Researcher: This site on an Aspergillus cyanovirin-N domain-containing protein puts an exposed phenylalanine between a glutamate and an arginine. How does a nanobody cover a greasy ring while satisfying opposite charges beside it?

The target: MVSFKTILLTMIPVVMAQNKTVIGTTSEFRVCTVDASPIYSDTCISLNQTGSTQFNVAVGCRQYGNTACTGSYSTVGYRSGCYQNNRFFQSFGTISGSIYCYPS

The starting nanobody: QVQLQESGGGLVAAGGSLRLSCAASGNTSSIFIMGWYRQAPGKERELVASITSRGSTLYADSVKGRFTISRDNAKNTVYLAMASLKPEDTAVYYCAAISYASYYSSDDDEEEYDYWGQGTQVTVSS

Computed backbone of the complex, before any changes:
């Protein structure tokens, strides 16, 4: 009697490393719109040529006066809601910049 | 300096269609948003539709599904295609434009677009 070795084919589920989650959207308008672009946690969000940000969850953000999340920053918490982007850059005196945000 | 010239207004029956055009001339490279506002007699001027240089659009709720804004950046021209027109759409329609720096530095003053056309009358008869 011939013994067969069964090769166990394990289907390892494709676990996508999701260290970034959708936390909201941005719009080019100063009001939040339904056809806006998604933004993600734990990555630099360049806010050049954008007018508003909708956060769908509460977040803490580092805010920068440049579009690259480098150098000096301020830290601010935001509730879920719509915000005009110039709010993030007031202390830098710029009309564009970047944020680095994480759920809180 | 930017100059805005509207065209395409007129008299149209209810349920009809009309297409407005607004040509921009002068220092047009600074323009970020072009749009249409309207003012009916005895009413406040209101936003109808806006479009950015990248093609993002914003519509007033009262015109969604009936009006379409489009933009030809090569011609520096914005269009408003108006369909299913109602008597309530009767107004003077103004083209407006705003620069980048003005739009993103402004704190909610929607009335302070940098440039305004002279207006074109749209009249919708029942």
């Amino acid at each position: 009697m011939v013994s067969f070795k069964t090769i166990l084919l394990t289907m390892i589920p494709v676990v996508m490393a999701q260290n970034k989650t959708v936390i909201g959207t941005t719009s080019e308008f100063r009001v939040c719109t339904v056809d806006a672009s998604p933004i993600y946690s734990d990555t630099c969000i360049s806010l050049n040529q954008t007018g508003s940000t909708q956060f769908n969850v509460a977040v803490g953000c580092r805010q920068y006066g440049n579009t690259a999340c480098t150098g000096s920053y301020s830290t601010v918490g935001y509730r879920s809601g719509c915000y005009q982007n110039n709010r993030f850059f007031q202390s830098f005196g710029t009309i564009s910049g970047s944020i680095y945000c994480y759920p809180s | 300096q930017v100059q805005l010239q509207e065209s395409g207004g007129g008299l149209v029956a209810a349920g009809g269609s009309l297409r407005l055009s607004c040509a921009a001339s002068g220092n047009t490279s600074s323009i970020f948003i072009m749009g249409w506002y309207r003012q009916a007699p005895g009413k406040e001027r209101e936003l109808v539709a806006s479009i950015t240089s990248r093609g993002s659009t914003l519509y007033a709720d009262s015109v969604k599904g009936r009006f379409t804004i489009s933009r030809d950046n090569a011609k520096n021209t914005v269009y408003l295609a108006m369909a299913s027109l109602k008597p309530e759409d009767t107004a003077v329609y103004y083209c407006a434009a705003i620069s980048y720096a003005s739009y993103y530095s402004s704190d909610d003053d929607e009335e302070e677009y940098d440039y305004w056309g002279q207006g074109t009358q749209v009249t919708v008869s029942s």

Modeller: Initially, its CDR2 loop meets target Glu28 and Phe29, while CDR3 reaches target Arg30 and Gln49. Numbering is sequential along each chain, not an antibody scheme. Nothing is measured in a lab: structures are computed, and every effect is a model's judgement of the interface.

Researcher: Take these nanobody mutations: threonine in place of Arg54, arginine in place of Thr57 and isoleucine in place of Tyr104.

Modeller: Predicted affinity decreases sharply, leaving no reliable pose. Arg54 forms a salt bridge with target Glu28, and Tyr104 hydrogen-bonds to the target backbone. Neither replacement can copy that, but their effects are inseparable here.

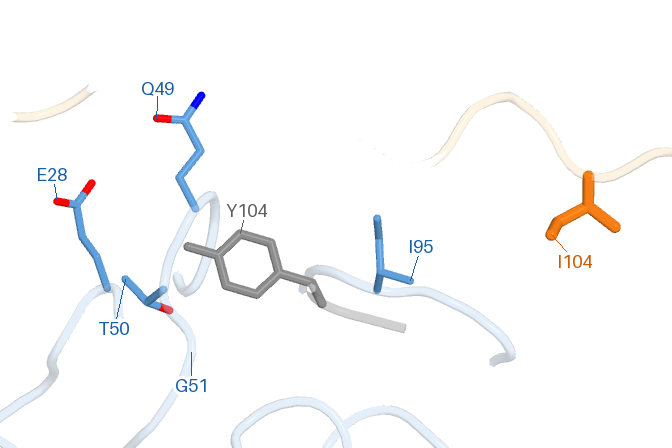
Isoleucine (orange) in place of Tyr104 (gray), overlaid on the earlier pose near target Glu28, Gln49 and Ile95 (blue). Here and below, any dashes link polar atoms that lie close in one sampled model; only those that persist from model to model count as bonds in the text.

Researcher: Histidine in place of Tyr103, methionine in place of Ser105 and tyrosine in place of Asp108?

Modeller: That is predicted to be very harmful, with no dependable placement. Tyr103 lies against target Phe29 and Arg30, hydrogen-bonding to the latter; the other two are peripheral. Histidine may be too short.

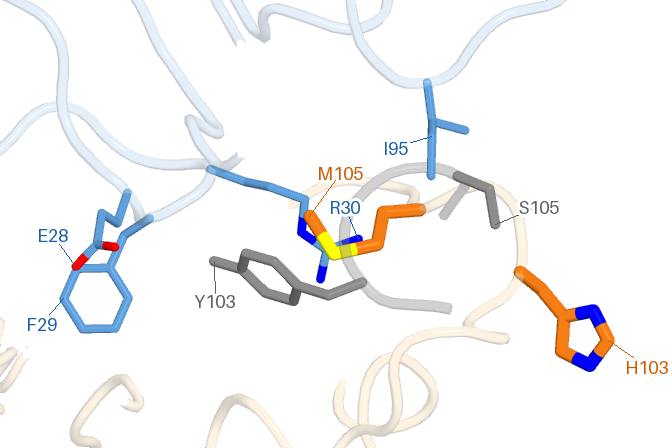
Histidine and methionine in place of Tyr103 and Ser105, overlaid near target Phe29, Arg30 and Ile95.

Researcher: Alanine in place of Thr57 and phenylalanine in place of Tyr103?

Modeller: A far poorer predicted binder, without a trustworthy pose. Thr57 only grazes the target, so suspicion falls on the missing tyrosine hydroxyl, the likely partner of target Arg30's backbone.

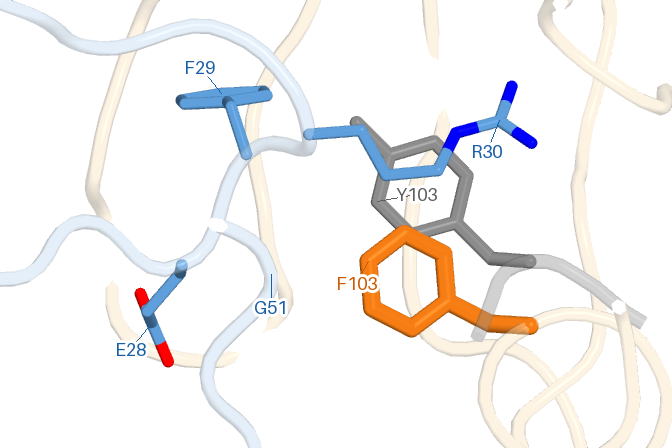
Phenylalanine in place of Tyr103, overlaid near target Phe29 and Arg30.

Researcher: Glutamate in place of Tyr103 and threonine in place of Ser106?

Modeller: These are predicted to be strongly deleterious, and docking becomes uncertain. Both original residues hydrogen-bond to target Arg30. Glutamate offers a complementary charge, but no ring for packing.

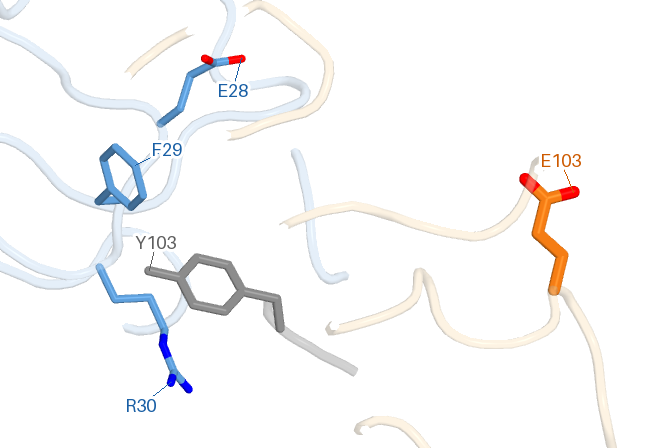
Glutamate in place of Tyr103, overlaid near target Phe29 and Arg30.

Researcher: Glutamate in place of Tyr103, threonine in place of Asp107 and arginine in place of Asp109?

Modeller: Predicted affinity decreases steeply, with no clear pose. Neither aspartate makes much target contact, which points towards losing Tyr103, although the loop's charge also changes.

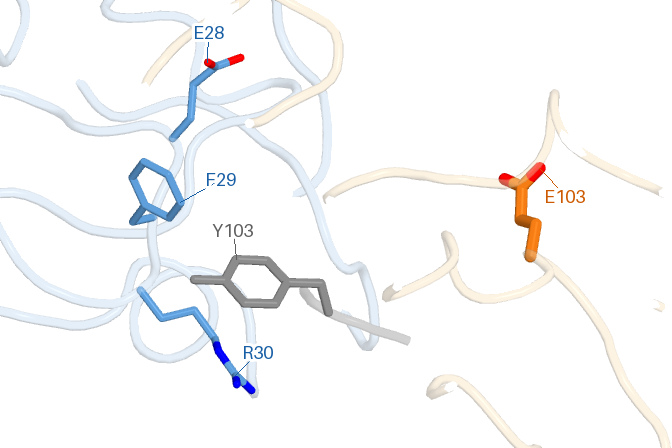
Glutamate in place of Tyr103, overlaid beside target Glu28, Phe29 and Arg30.

Researcher: Tyrosine in place of Ser56 and serine in place of Tyr100?

Modeller: The pair is predicted to weaken binding greatly, leaving the arrangement uncertain. Ser56 hydrogen-bonds to target Glu28, where a ring may not fit, and serine probably cannot match Tyr100's packing against target Gln49.

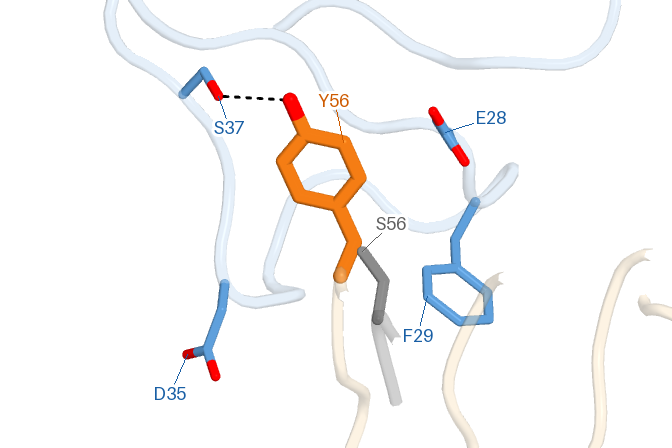
Tyrosine in place of Ser56, near target Glu28 and Phe29.

Researcher: Glutamate in place of Leu58, aspartate in place of Ser105 and glutamine in place of Asp108?

Modeller: This variant is a much poorer predicted binder, with no credible pose. Leu58 covers target Phe29 and Val31, a hydrophobic patch where burying charge would plausibly be costly. The other positions only brush the target.

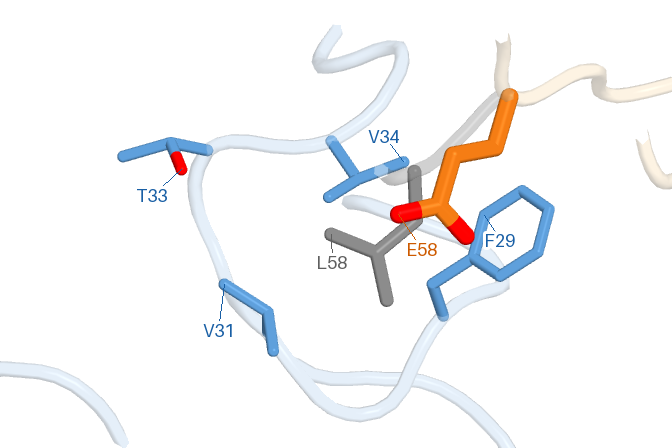
Glutamate in place of Leu58, near target Phe29 and Val31.

Researcher: Isoleucine in place of Tyr103 and phenylalanine in place of Ser106?

Modeller: They are predicted to be highly harmful, and no firm pose emerges. Both replacements lack hydroxyls, so greasier side chains may be poor compensation for hydrogen bonds to target Arg30.

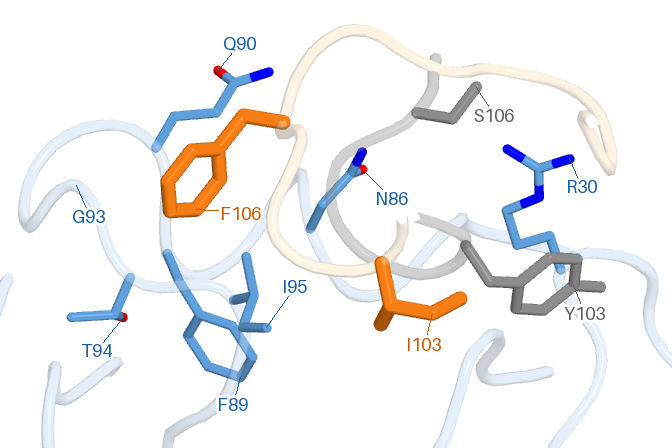
Isoleucine and phenylalanine in place of Tyr103 and Ser106, overlaid near target Arg30, Asn86 and Phe89.

Researcher: Aspartate in place of Ser50 and proline in place of Glu110?

Modeller: This is predicted to be beneficial and becomes the best design so far. Asp50 packs against target Phe29, which serine only skimmed, while position 110 stays marginal. Ser56 also gains packing on that ring, and Arg54 bonds to target Gln49's backbone. Proline might stiffen CDR3, but neither mutation is isolated.

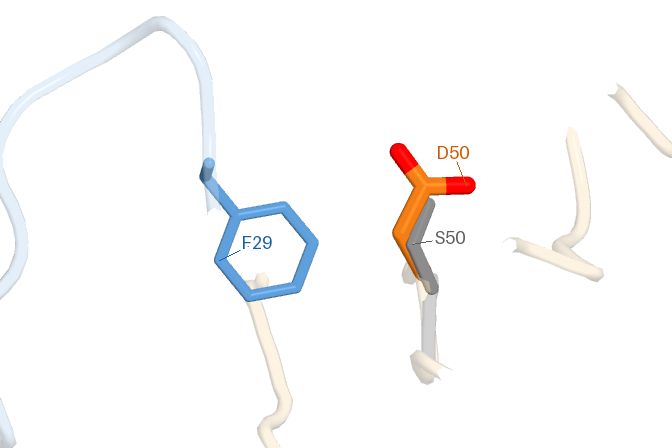
Aspartate in place of Ser50, beside target Phe29.

Researcher: Asparagine in place of both Ser106 and Asp107?

Modeller: That is predicted to be neutral, so it is not kept. Position 106 retains its hydrogen bond to target Arg30, which uses the nanobody backbone and needs no particular side chain. Position 107 loses a backbone bond to target Gln84, apparently at little cost.

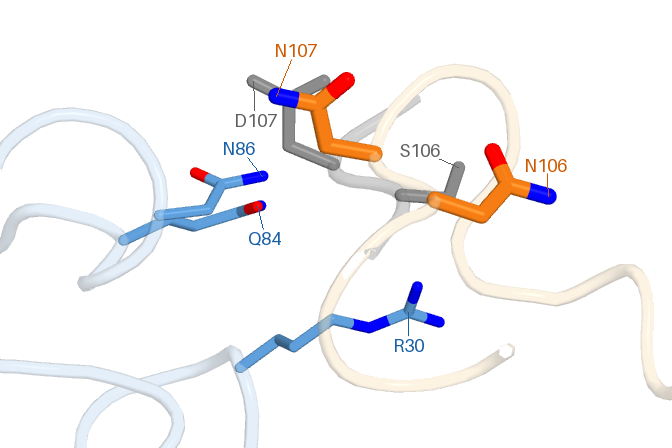
Asparagine in place of Ser106 and Asp107, near target Arg30, Gln84 and Asn86.

Researcher: Asparagine in place of Tyr103 and phenylalanine in place of Tyr104?

Modeller: Predicted affinity decreases heavily, and the placement is unreliable. Position 103 loses the ring that meets target Phe29; position 104 loses the hydroxyl that reaches the backbone of target Glu28 and Gln49. Either could matter.

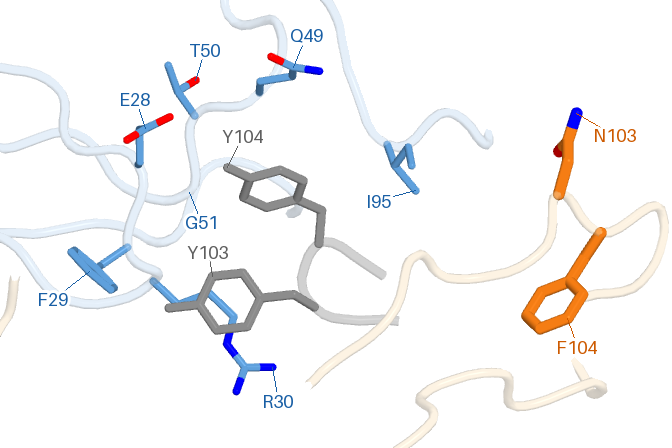
Asparagine and phenylalanine in place of Tyr103 and Tyr104, overlaid near target Phe29, Arg30 and Gln49.

Researcher: Arginine in place of both Thr57 and Tyr104?

Modeller: These are predicted to be severely deleterious, with no settled pose. Tyr104 packs against target Gly51 and Ile95, where charge may be unwelcome. But arginine at 57 also appears in the first variant and could contribute.

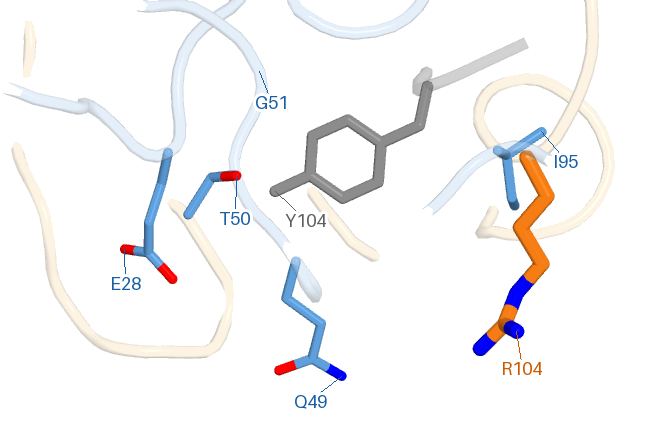
Arginine in place of Tyr104, overlaid near target Gln49, Gly51 and Ile95.

Researcher: Tyrosine in place of Phe32, tryptophan in place of Tyr100 and asparagine in place of Ser106?

Modeller: Together they are predicted to strengthen binding, and all carry forward. In CDR1, Phe32 simply packed against target Glu28; Tyr32 hydrogen-bonds to the backbone of target Glu28 and Gln49. The larger Trp100 extends packing from target Gln49 to Thr50 and Ile95, bonding to Ile95's backbone. Asn106 keeps its backbone bond.

Meanwhile, Tyr104 gives up the backbone partners that Tyr32 now holds and shifts towards target Asn86. The aromatic changes look influential, but the credit cannot be divided.

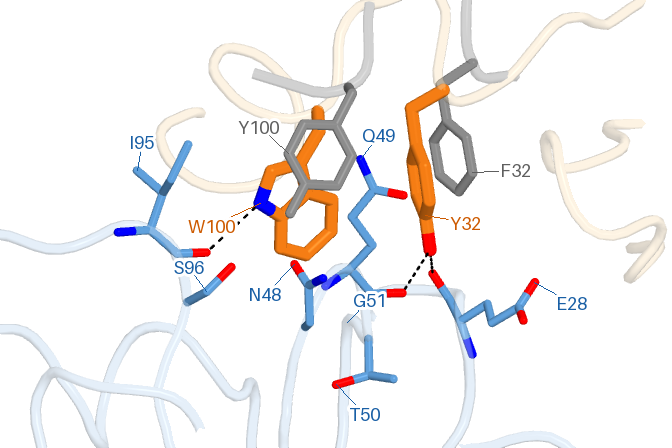
Tyrosine and tryptophan in place of Phe32 and Tyr100, near target Glu28, Gln49 and Ile95.

Researcher: Isoleucine in place of Tyr103 and asparagine in place of Asp108?

Modeller: Compared with the new best design so far, a far poorer predicted binder, lacking a reliable pose. Besides removing Tyr103's ring, this neutralises Asp108, which now forms a salt bridge with target Arg30.

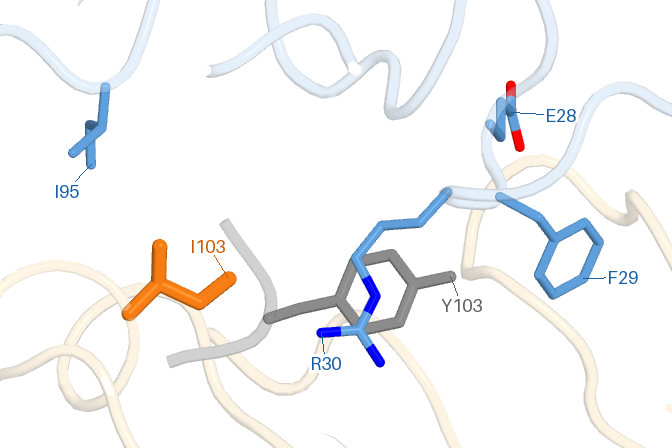
Isoleucine in place of Tyr103, overlaid near target Phe29 and Arg30.

Researcher: Alanine in place of Ser53 and arginine in place of Tyr103?

Modeller: The variant is predicted to be very harmful, its docking uncertain. Ser53 has no stable target contact, so the likelier cause is exchanging Tyr103's ring for a positive charge beside target Arg30.

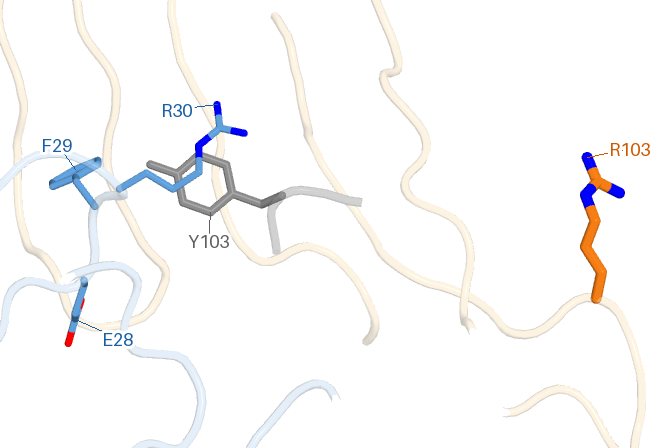
Arginine in place of Tyr103, overlaid near target Phe29 and Arg30.

Researcher: Leucine in place of Ser56 and threonine in place of Trp100?

Modeller: Predicted affinity decreases drastically, with no convincing pose. Leucine cannot hydrogen-bond to target Glu28, and threonine probably cannot span target Gln49 to Ile95. Again, position 56 grows while position 100 shrinks, confounding the two.

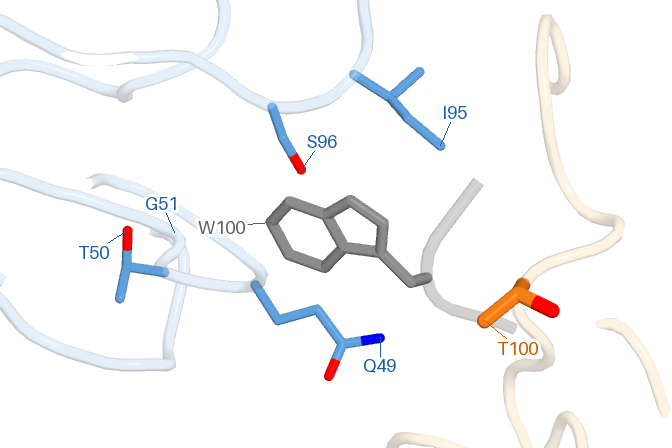
Threonine in place of Trp100, overlaid near target Gln49, Thr50 and Ile95.

Researcher: Isoleucine in place of Trp100 and glutamine in place of Tyr103?

Modeller: These are predicted to weaken binding severely, leaving no trustworthy placement. Both original rings combine broad packing with a hydrogen bond to the target backbone, which the smaller replacements probably cannot manage.

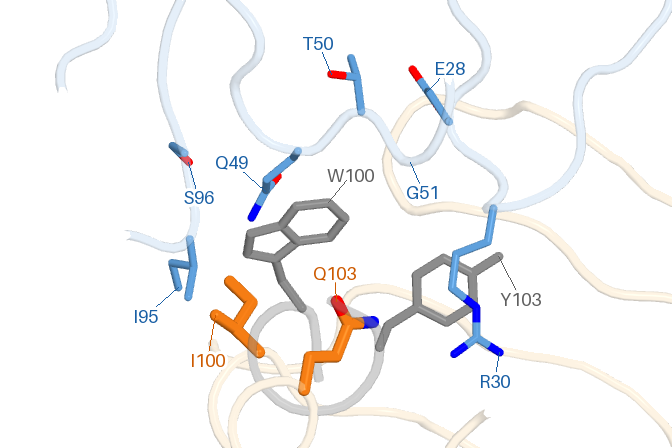
Isoleucine and glutamine in place of Trp100 and Tyr103, overlaid near target Arg30, Gln49 and Ile95.

Researcher: Isoleucine in place of Tyr104 and asparagine in place of Asp107?

Modeller: This is predicted to be helpful, and both are kept. Ile104 preserves the backbone bond to target Asn86 and packing on Ile95, trading contact with target Thr94 for hydrophobic Phe89. Asn107 disengages from target Arg30, and Asp108 loses its salt bridge, losses that do not explain the gain.

The same isoleucine appears in the first variant, with different companions. It may suit this design because Tyr32 has taken over Tyr104's original hydrogen bonds.

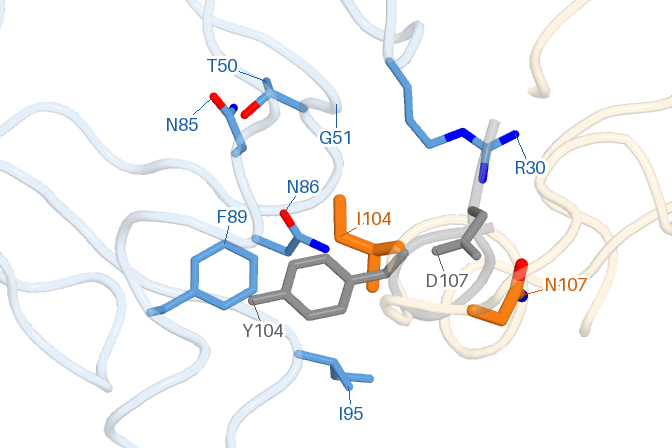
Isoleucine and asparagine in place of Tyr104 and Asp107, near target Arg30, Asn86, Phe89 and Ile95.

Researcher: Threonine in place of Tyr32 and isoleucine in place of Tyr103?

Modeller: That is predicted to be strongly deleterious, with no dependable pose. Threonine is probably too short to reach the backbone of target Glu28 and Gln49, and isoleucine lacks Tyr103's ring and hydroxyl.

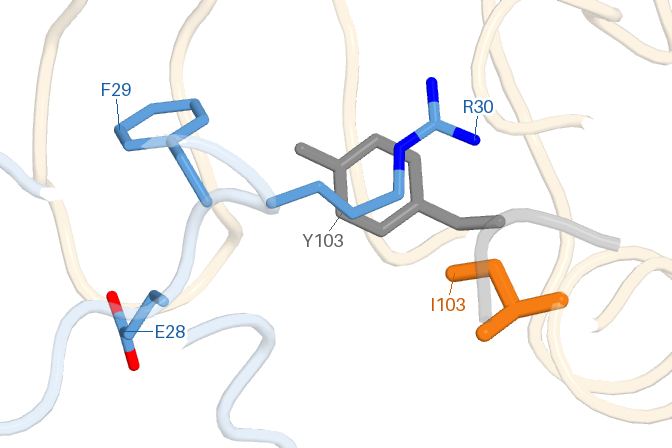
Isoleucine in place of Tyr103, overlaid beside target Glu28, Phe29 and Arg30.

Researcher: Which design is best overall?

Modeller: The one carrying Tyr32, Asp50, Trp100, Ile104, Asn106, Asn107 and Pro110. It is a far better predicted binder than the start, with a confidently modelled interface.

Its sequence: QVQLQESGGGLVAAGGSLRLSCAASGNTSSIYIMGWYRQAPGKERELVADITSRGSTLYADSVKGRFTISRDNAKNTVYLAMASLKPEDTAVYYCAAISWASYISNNDDPEEYDYWGQGTQVTVSS

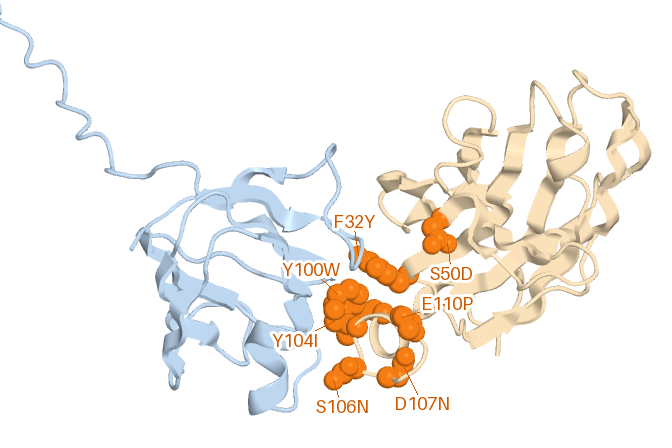
The final complex, target pale blue and nanobody pale orange, with mutated side chains as orange spheres.

Researcher: So what does this target want?

Modeller: The predictions favor surrounding target Phe29 with nanobody Ile33, Asp50, Leu58 and Tyr103, while Thr52, Ser56 and Arg54 supply hydroxyls and positive charge to target Glu28. They favor aromatics that also hydrogen-bond to the target backbone: tyrosine at 32 and 103, tryptophan at 100. With those present, a compact hydrophobic side chain at 104 suits target Phe89 and Ile95, and positions 106 and 107 tolerate asparagine.

Above all, avoid replacing Tyr103: every variant doing so is a far poorer predicted binder. Bulk at 56, charge at 58, small residues at 100 and arginine at 57 also look risky, though each of these warnings rests on combined mutations.